# Tuning a nanobody against a Panicum hallii Ulp-family domain

The target, a ubiquitin-like protease family profile domain-containing protein from Panicum hallii: MEFSPKMVIAPVLIHWHWCMYVWDFGRNKIIVLDPMDMPLGEEYMATKHRHSVSIMRAAMQEAKQRYFPNTPANMETWGIEYLTVFEARQHYIRSVRHVLREIL

The starting nanobody (VHH): QVKLEESGGGLVQAGGSLRLSCAASGSTFSISNMGWFRQAPGKEREFVADIYFSDGDTYYADSVKGRFTIYRDNYKNTVYLQMNSLKPEDTAVYYCNAFDRERRQRYWGQGTQVTVSS

Predicted complex (target, then binder):
Amino acid sequence: MEFSPKMVIAPVLIHWHWCMYVWDFGRNKIIVLDPMDMPLGEEYMATKHRHSVSIMRAAMQEAKQRYFPNTPANMETWGIEYLTVFEARQHYIRSVRHVLREIL
Amino acid sequence: QVKLEESGGGLVQAGGSLRLSCAASGSTFSISNMGWFRQAPGKEREFVADIYFSDGDTYYADSVKGRFTIYRDNYKNTVYLQMNSLKPEDTAVYYCNAFDRERRQRYWGQGTQVTVSS
Repeated sequence: MEFSPKMVIAPVLIHWHWCMYVWDFGRNKIIVLDPMDMPLGEEYMATKHRHSVSIMRAAMQEAKQRYFPNTPANMETWGIEYLTVFEARQHYIRSVRHVLREIL
Repeated sequence: QVKLEESGGGLVQAGGSLRLSCAASGSTFSISNMGWFRQAPGKEREFVADIYFSDGDTYYADSVKGRFTIYRDNYKNTVYLQMNSLKPEDTAVYYCNAFDRERRQRYWGQGTQVTVSS
């Protein structure tokens, strides 16, 4: 079976608030969506999410190697993008909106 | 509503210390975290420190880590920012903020001036 995802989405609970991490295989980026603290800016977001992103990056790389070994992705090299305004990258927000509604 | 009142700013020589306070009053029962941002003239507002009330976890900007400590009073919605080894680059207006989880709203104080002379 050929697996070629455009995005993989993982919900993350931090301090009792749901956030979303998106692995974008078209851009080789990990996208961090944090509805509560997004407006506080990139430095705050990077500081808050540093540990959780590190854990989730490693877990997703392991899952990729275990279940999709033929997909050419090395997530250890992927950059992290913190959404700090709602207008940027709206397609990620649209892709996860139904999940955010159920969790929130 | 939540009202935030900062205090403790002032003029201090480089290498000195100050302690900022931020008291939250009003409907404060659902505040989840409080923190500090700062803004120097002609620069964008930048993150300084934050503390979560649920577990006491703290976050610091890299520029202040090891010099500044944020902590709260265990019995009230007041946070403090202990600022040690102050540098002229720390000169800014320091703004307190708090997030109210139930109202899903963030509140900001009016700011307190910190001036570090060389």

The site combines the target's loop residues His15, Trp16, Met36 and Asp37 with a helical surface carrying Leu40, Tyr44, Thr47 and Lys48. The binder's framework covers much of that helical surface, CDR2 reaches across to His15, and CDR3 lies by Met36. Numbering is sequential along each chain, with no antibody scheme. All structures and binding effects here are computed, not measured.

## CDR2 and its neighbouring loops

If the binder takes on Y59W, its engagement with the target will likely be severely impaired. Tyr59 in CDR2 hydrogen-bonds to the target's His15 and rests against Thr47 and Lys48. Tryptophan is bulkier and lacks the hydroxyl, and the variant finds no reliable pose.

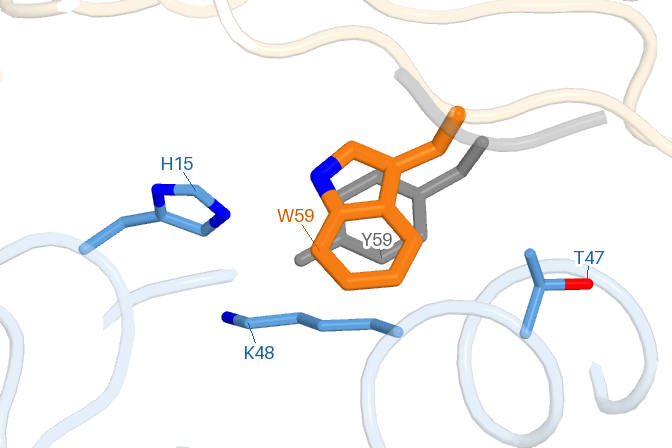
Y59W beside target His15, Thr47 and Lys48, with the old side chain gray, the new one orange and target residues blue. Throughout, dashed lines are the polar contacts of just the one model drawn; a bond that most other predictions lack is treated as absent in the text.

Next the binder is changed by Y52F/F99M/R104Y. What follows is a predicted gain in binding, making this the current lead. In CDR2, Phe52 gives up tyrosine's hydrogen bonds to the target's Asp37, Tyr44 and Lys48 and packs against His15 and Lys48. In CDR3, Met99 keeps the contact with target Met36, while Tyr104 adds packing there and a bond to the Pro35 backbone. This step alone can't apportion the credit.

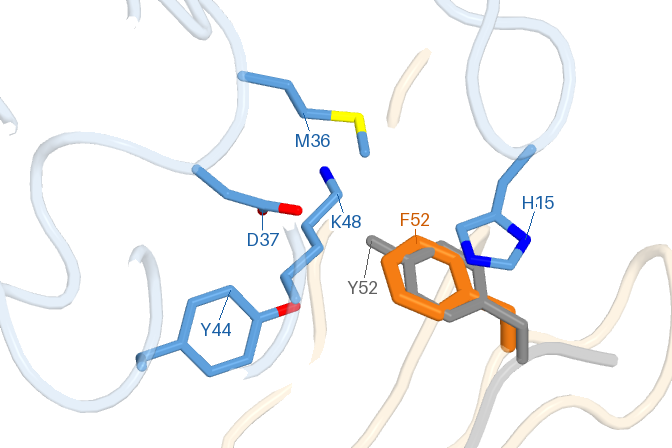
Y52F with target His15, Met36, Asp37, Tyr44 and Lys48.

What N33L/Y59L/Y104F does, basically, is sharply reduce predicted binding. No dependable pose emerges. All three edits remove polar groups, and those on the binder's Tyr59 and Tyr104 were making hydrogen bonds, which may explain it.

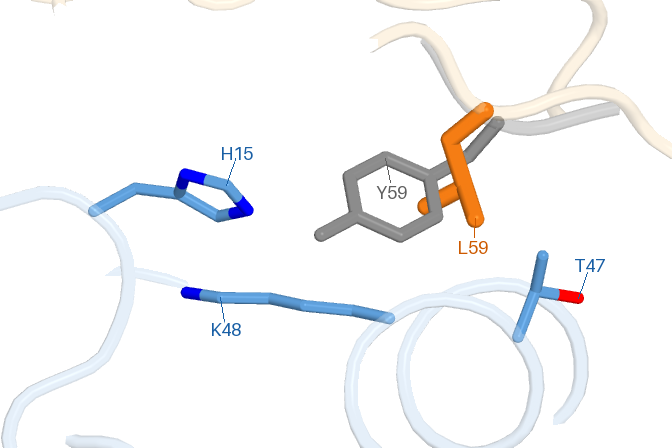
Y59L with target His15, Thr47 and Lys48.

F52S/Y59H/M99F yields a binder expected to grip far less firmly than the current lead. Again the placement is uncertain. Both CDR2 side chains facing the target's His15 and Lys48 shrink, so lost packing is a plausible cause.

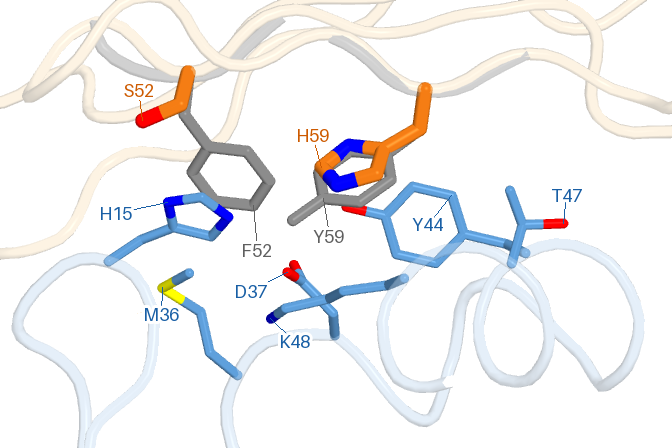
Y59H and F52S overlaid on the earlier pose, near target His15, Tyr44, Thr47 and Lys48.

## CDR3 and the Met36 loop

With Y104R, engagement will likely be preserved, and the current lead keeps its tyrosine. Arginine loses the target's Pro35 but still lies against Met36 and bonds to the backbone of the target's own Leu104. The binder's Arg101 also gains a salt bridge to Asp37. One set of contacts apparently substitutes for the other.

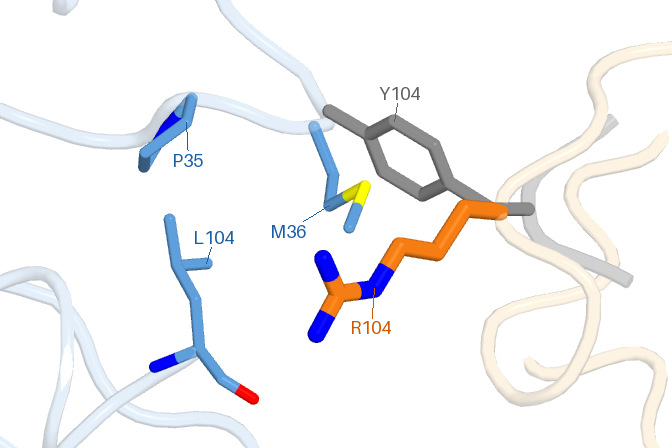
Y104R with target Pro35, Met36 and Leu104.

Change the binder by R106S, and the modelled result is weaker binding. Arg106 pairs its charge with the target's Asp37 and lays its long chain against Leu40. Serine is short and neutral, and does neither.

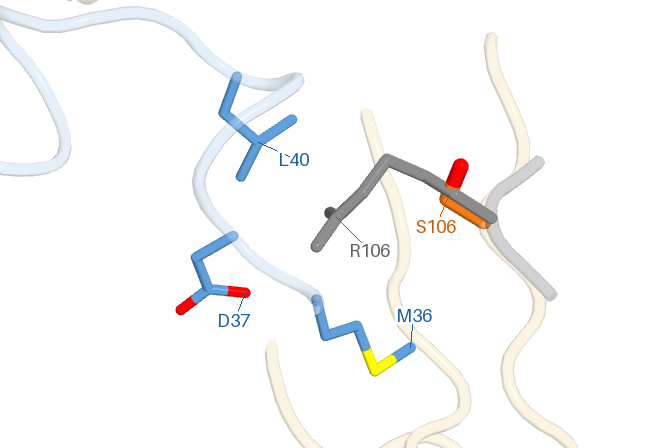
R106S with target Met36, Asp37 and Leu40.

## Between His15 and Asp37

F52Y/M99F reduces predicted binding. Tyr52 recovers its three hydrogen bonds and Phe99 still touches the target's Met36, so the contacts don't explain the loss. Since Y104R was neutral, the earlier gain probably came from binder position 52, 99 or both.

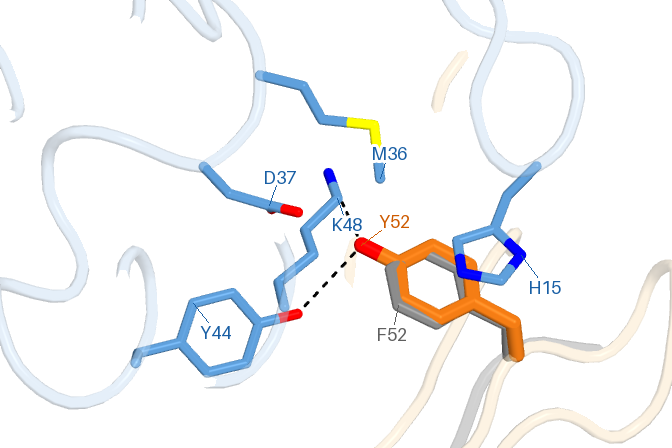
F52Y with target His15, Met36, Asp37, Tyr44 and Lys48.

D55S yields a binder computed to hold the target less firmly. Asp55 in CDR2 hydrogen-bonds to the target's His15, which the shorter serine only grazes. A carboxylate seems a useful partner for that imidazole.

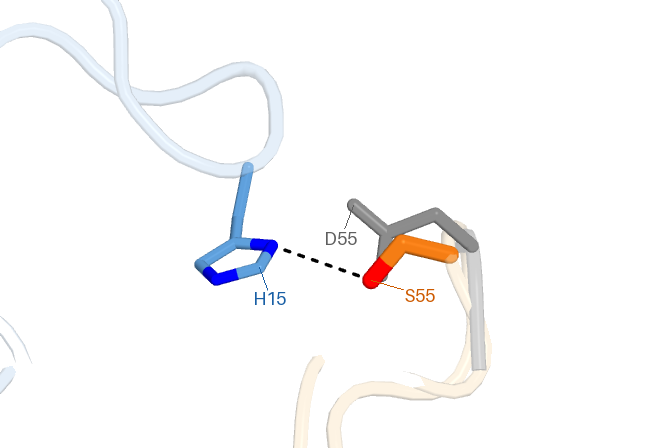
D55S with target His15.

If the binder takes on N33H, engagement will likely be enhanced, and this becomes the current lead. Asn33 in CDR1 hardly reaches the target, whereas histidine packs against Met36 and Asp37 and hydrogen-bonds to the latter. The binder's Arg106 also picks up a bond to the Met36 backbone. The ring seems to supply both reach and suitable polarity.

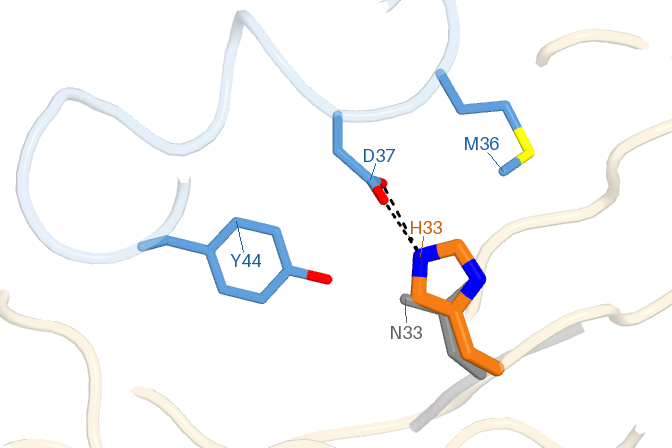
N33H with target Met36, Asp37 and Tyr44.

The binder is then changed by H33F/F52N/R106W. A large predicted loss follows, with no trustworthy pose. Two polar partners of the target's Asp37 become hydrophobic rings while position 52 loses its ring, and any of these could be responsible.

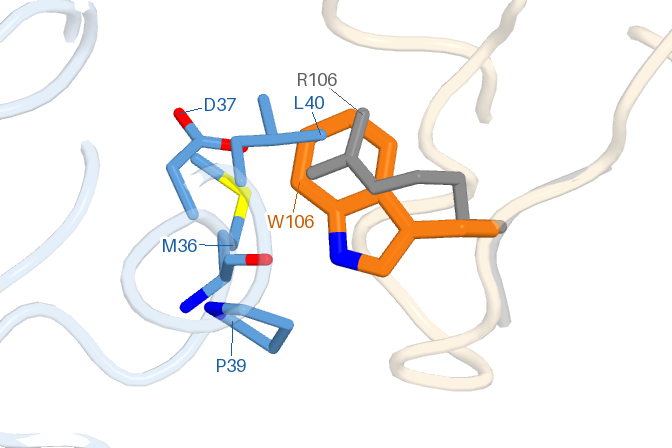
R106W overlaid on the earlier pose, near target Met36, Asp37, Pro39 and Leu40.

## CDR2 around His15 and Trp16

What F52S does by itself is cut predicted binding drastically. The model can no longer place the binder with confidence. Serine presumably leaves a gap where the phenyl ring met the target's His15 and Lys48, which could also account for the earlier triple containing this edit.

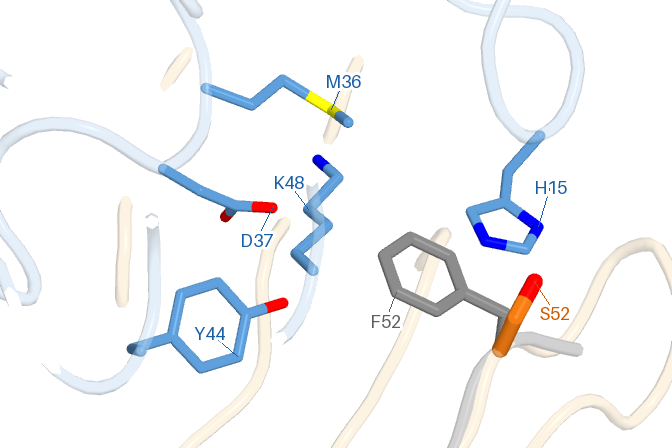
F52S overlaid on the earlier pose, near target His15, Met36, Asp37, Tyr44 and Lys48.

F52Y/S54K gives a binder expected to grip less firmly than the current lead. Lys54 reaches the target's Trp16, and Tyr52 again forms its hydrogen bonds. Both returns to tyrosine have now lost ground, perhaps because burying the hydroxyl costs more than its bonds repay, but neither was tested alone.

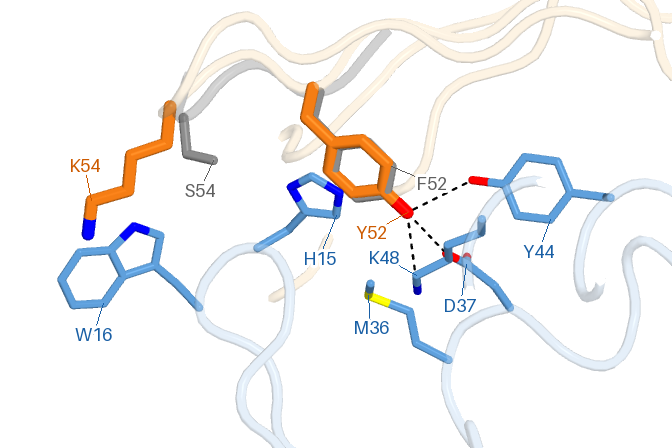
F52Y and S54K with target His15, Trp16, Asp37, Tyr44 and Lys48.

With F52W/S54R, engagement will likely stay about the same, so the current lead stands. Trp52 keeps the target's His15 and Lys48, adds His17 and Met36, and bonds to Tyr44, while Arg54 leans on Trp16. A larger ring evidently fits, though the two edits could be offsetting each other.

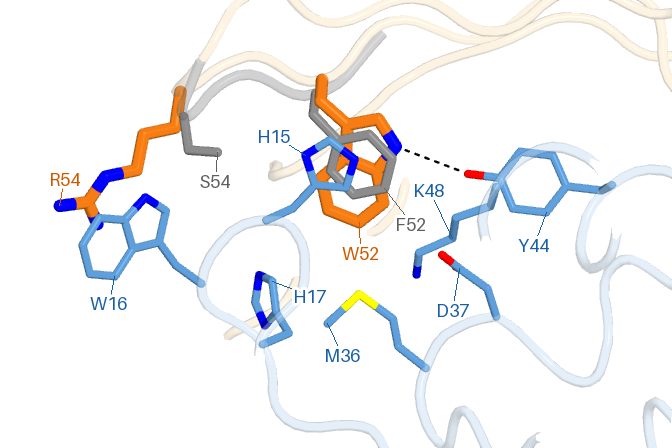
F52W and S54R with target His15, Trp16, His17, Met36, Tyr44 and Lys48.

Change the binder by S32Y/D57L/Y59F, and modelled binding weakens. Tyr32 in CDR1 gains bonds to the target's Ile14 and His15 backbone, and Leu57 still touches His15. But Phe59 loses the His15 hydrogen bond and the Lys48 contact, and the binder's His33 slips off Met36. Those losses may outweigh the additions.

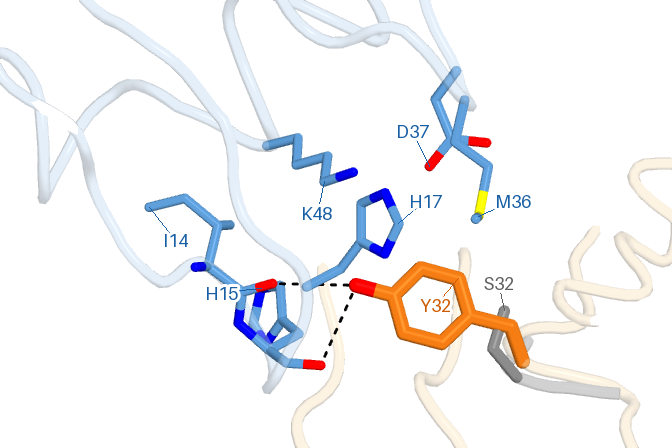
S32Y with target Ile14, His15, His17 and Met36.

S32G/S54D boosts predicted binding and becomes the current lead. Ser54 only brushed the target's His15 and Trp16, whereas aspartate packs against both and takes over the His15 hydrogen bond from the binder's Asp55. Gly32 makes no lasting contact, and the binder's His33 and Tyr104 let go of Met36 and Pro35, respectively. Asp54 is the tempting explanation, but glycine could also help by letting CDR1 adjust.

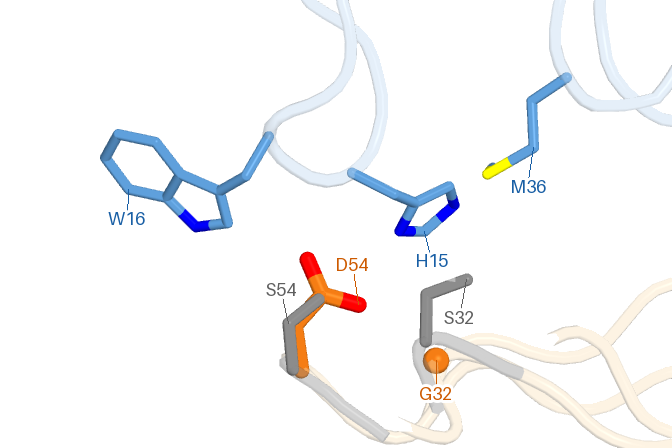
S54D and S32G with target His15, Trp16 and Met36.

## Tyr44 and the surrounding loops

D50Q yields a binder predicted to grip far less firmly. Asp50 in CDR2 sits against the target's Tyr44 and hydrogen-bonds to it. Glutamine is longer and uncharged, and no convincing pose survives, suggesting a tight requirement for length, charge or both.

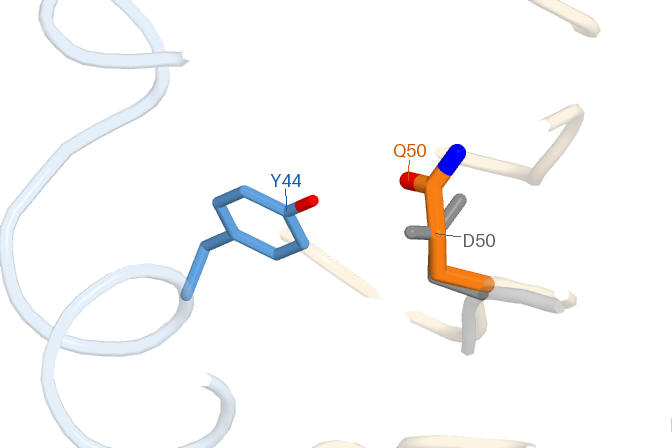
D50Q with target Tyr44.

If the binder takes on H33N/D54S/Y104R, engagement will likely be impaired. Asn33 and Ser54 lose the hydrogen bonds to the target's Asp37 and His15. Arg104 trades the bond that Tyr104 now makes to target His17 for backbone bonds to target Ile103 and Leu104. Given the earlier single edits, losing His33 probably contributes.

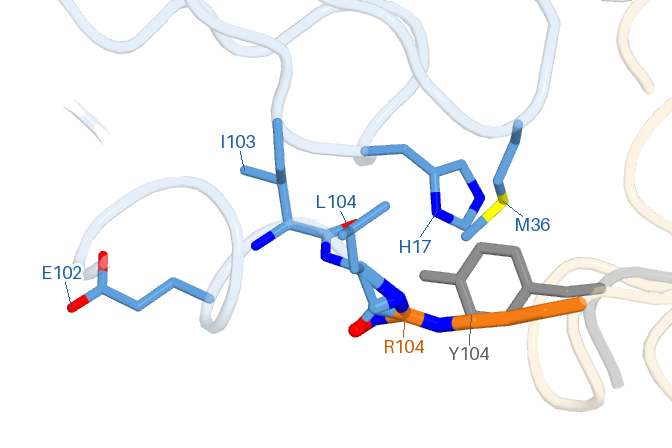
Y104R with target His17, Met36, Ile103 and Leu104.

## What this target wants

The best design overall carries S32G/N33H/Y52F/S54D/F99M/R104Y: QVKLEESGGGLVQAGGSLRLSCAASGSTFSIGHMGWFRQAPGKEREFVADIFFDDGDTYYADSVKGRFTIYRDNYKNTVYLQMNSLKPEDTAVYYCNAMDRERYQRYWGQGTQVTVSS

It is predicted to bind far better than the start, with moderate confidence in the modelled interface.

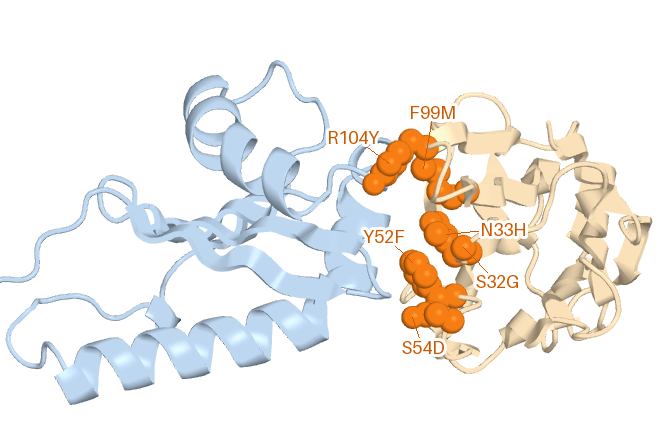
The whole final complex, with the target pale blue, the binder pale orange and side chains that differ from the start as orange spheres.

The predictions favor an aromatic ring at binder position 52 against the target's His15 and Lys48, with phenylalanine in the best design and tryptophan a possible alternative. They favor Tyr59 and the CDR2 aspartates 54 and 55 around His15, Asp50 for the target's Tyr44, and His33 and Arg106 as polar partners for Asp37. The binder's Met99 and Tyr104 cover Met36, though arginine also served at 104. Framework residues Phe37, Phe47 and Trp108 cover the target's Leu40 and Tyr44 and were never varied.

The predictions argue against small residues at binder position 52, glutamine at 50, and stripping Asp37 of its partners. Every variant that replaced Tyr59 also fared worse. And don't pick edits just for extra hydrogen bonds, since Tyr52 makes several that Phe52 cannot, yet the designs carrying it ranked lower.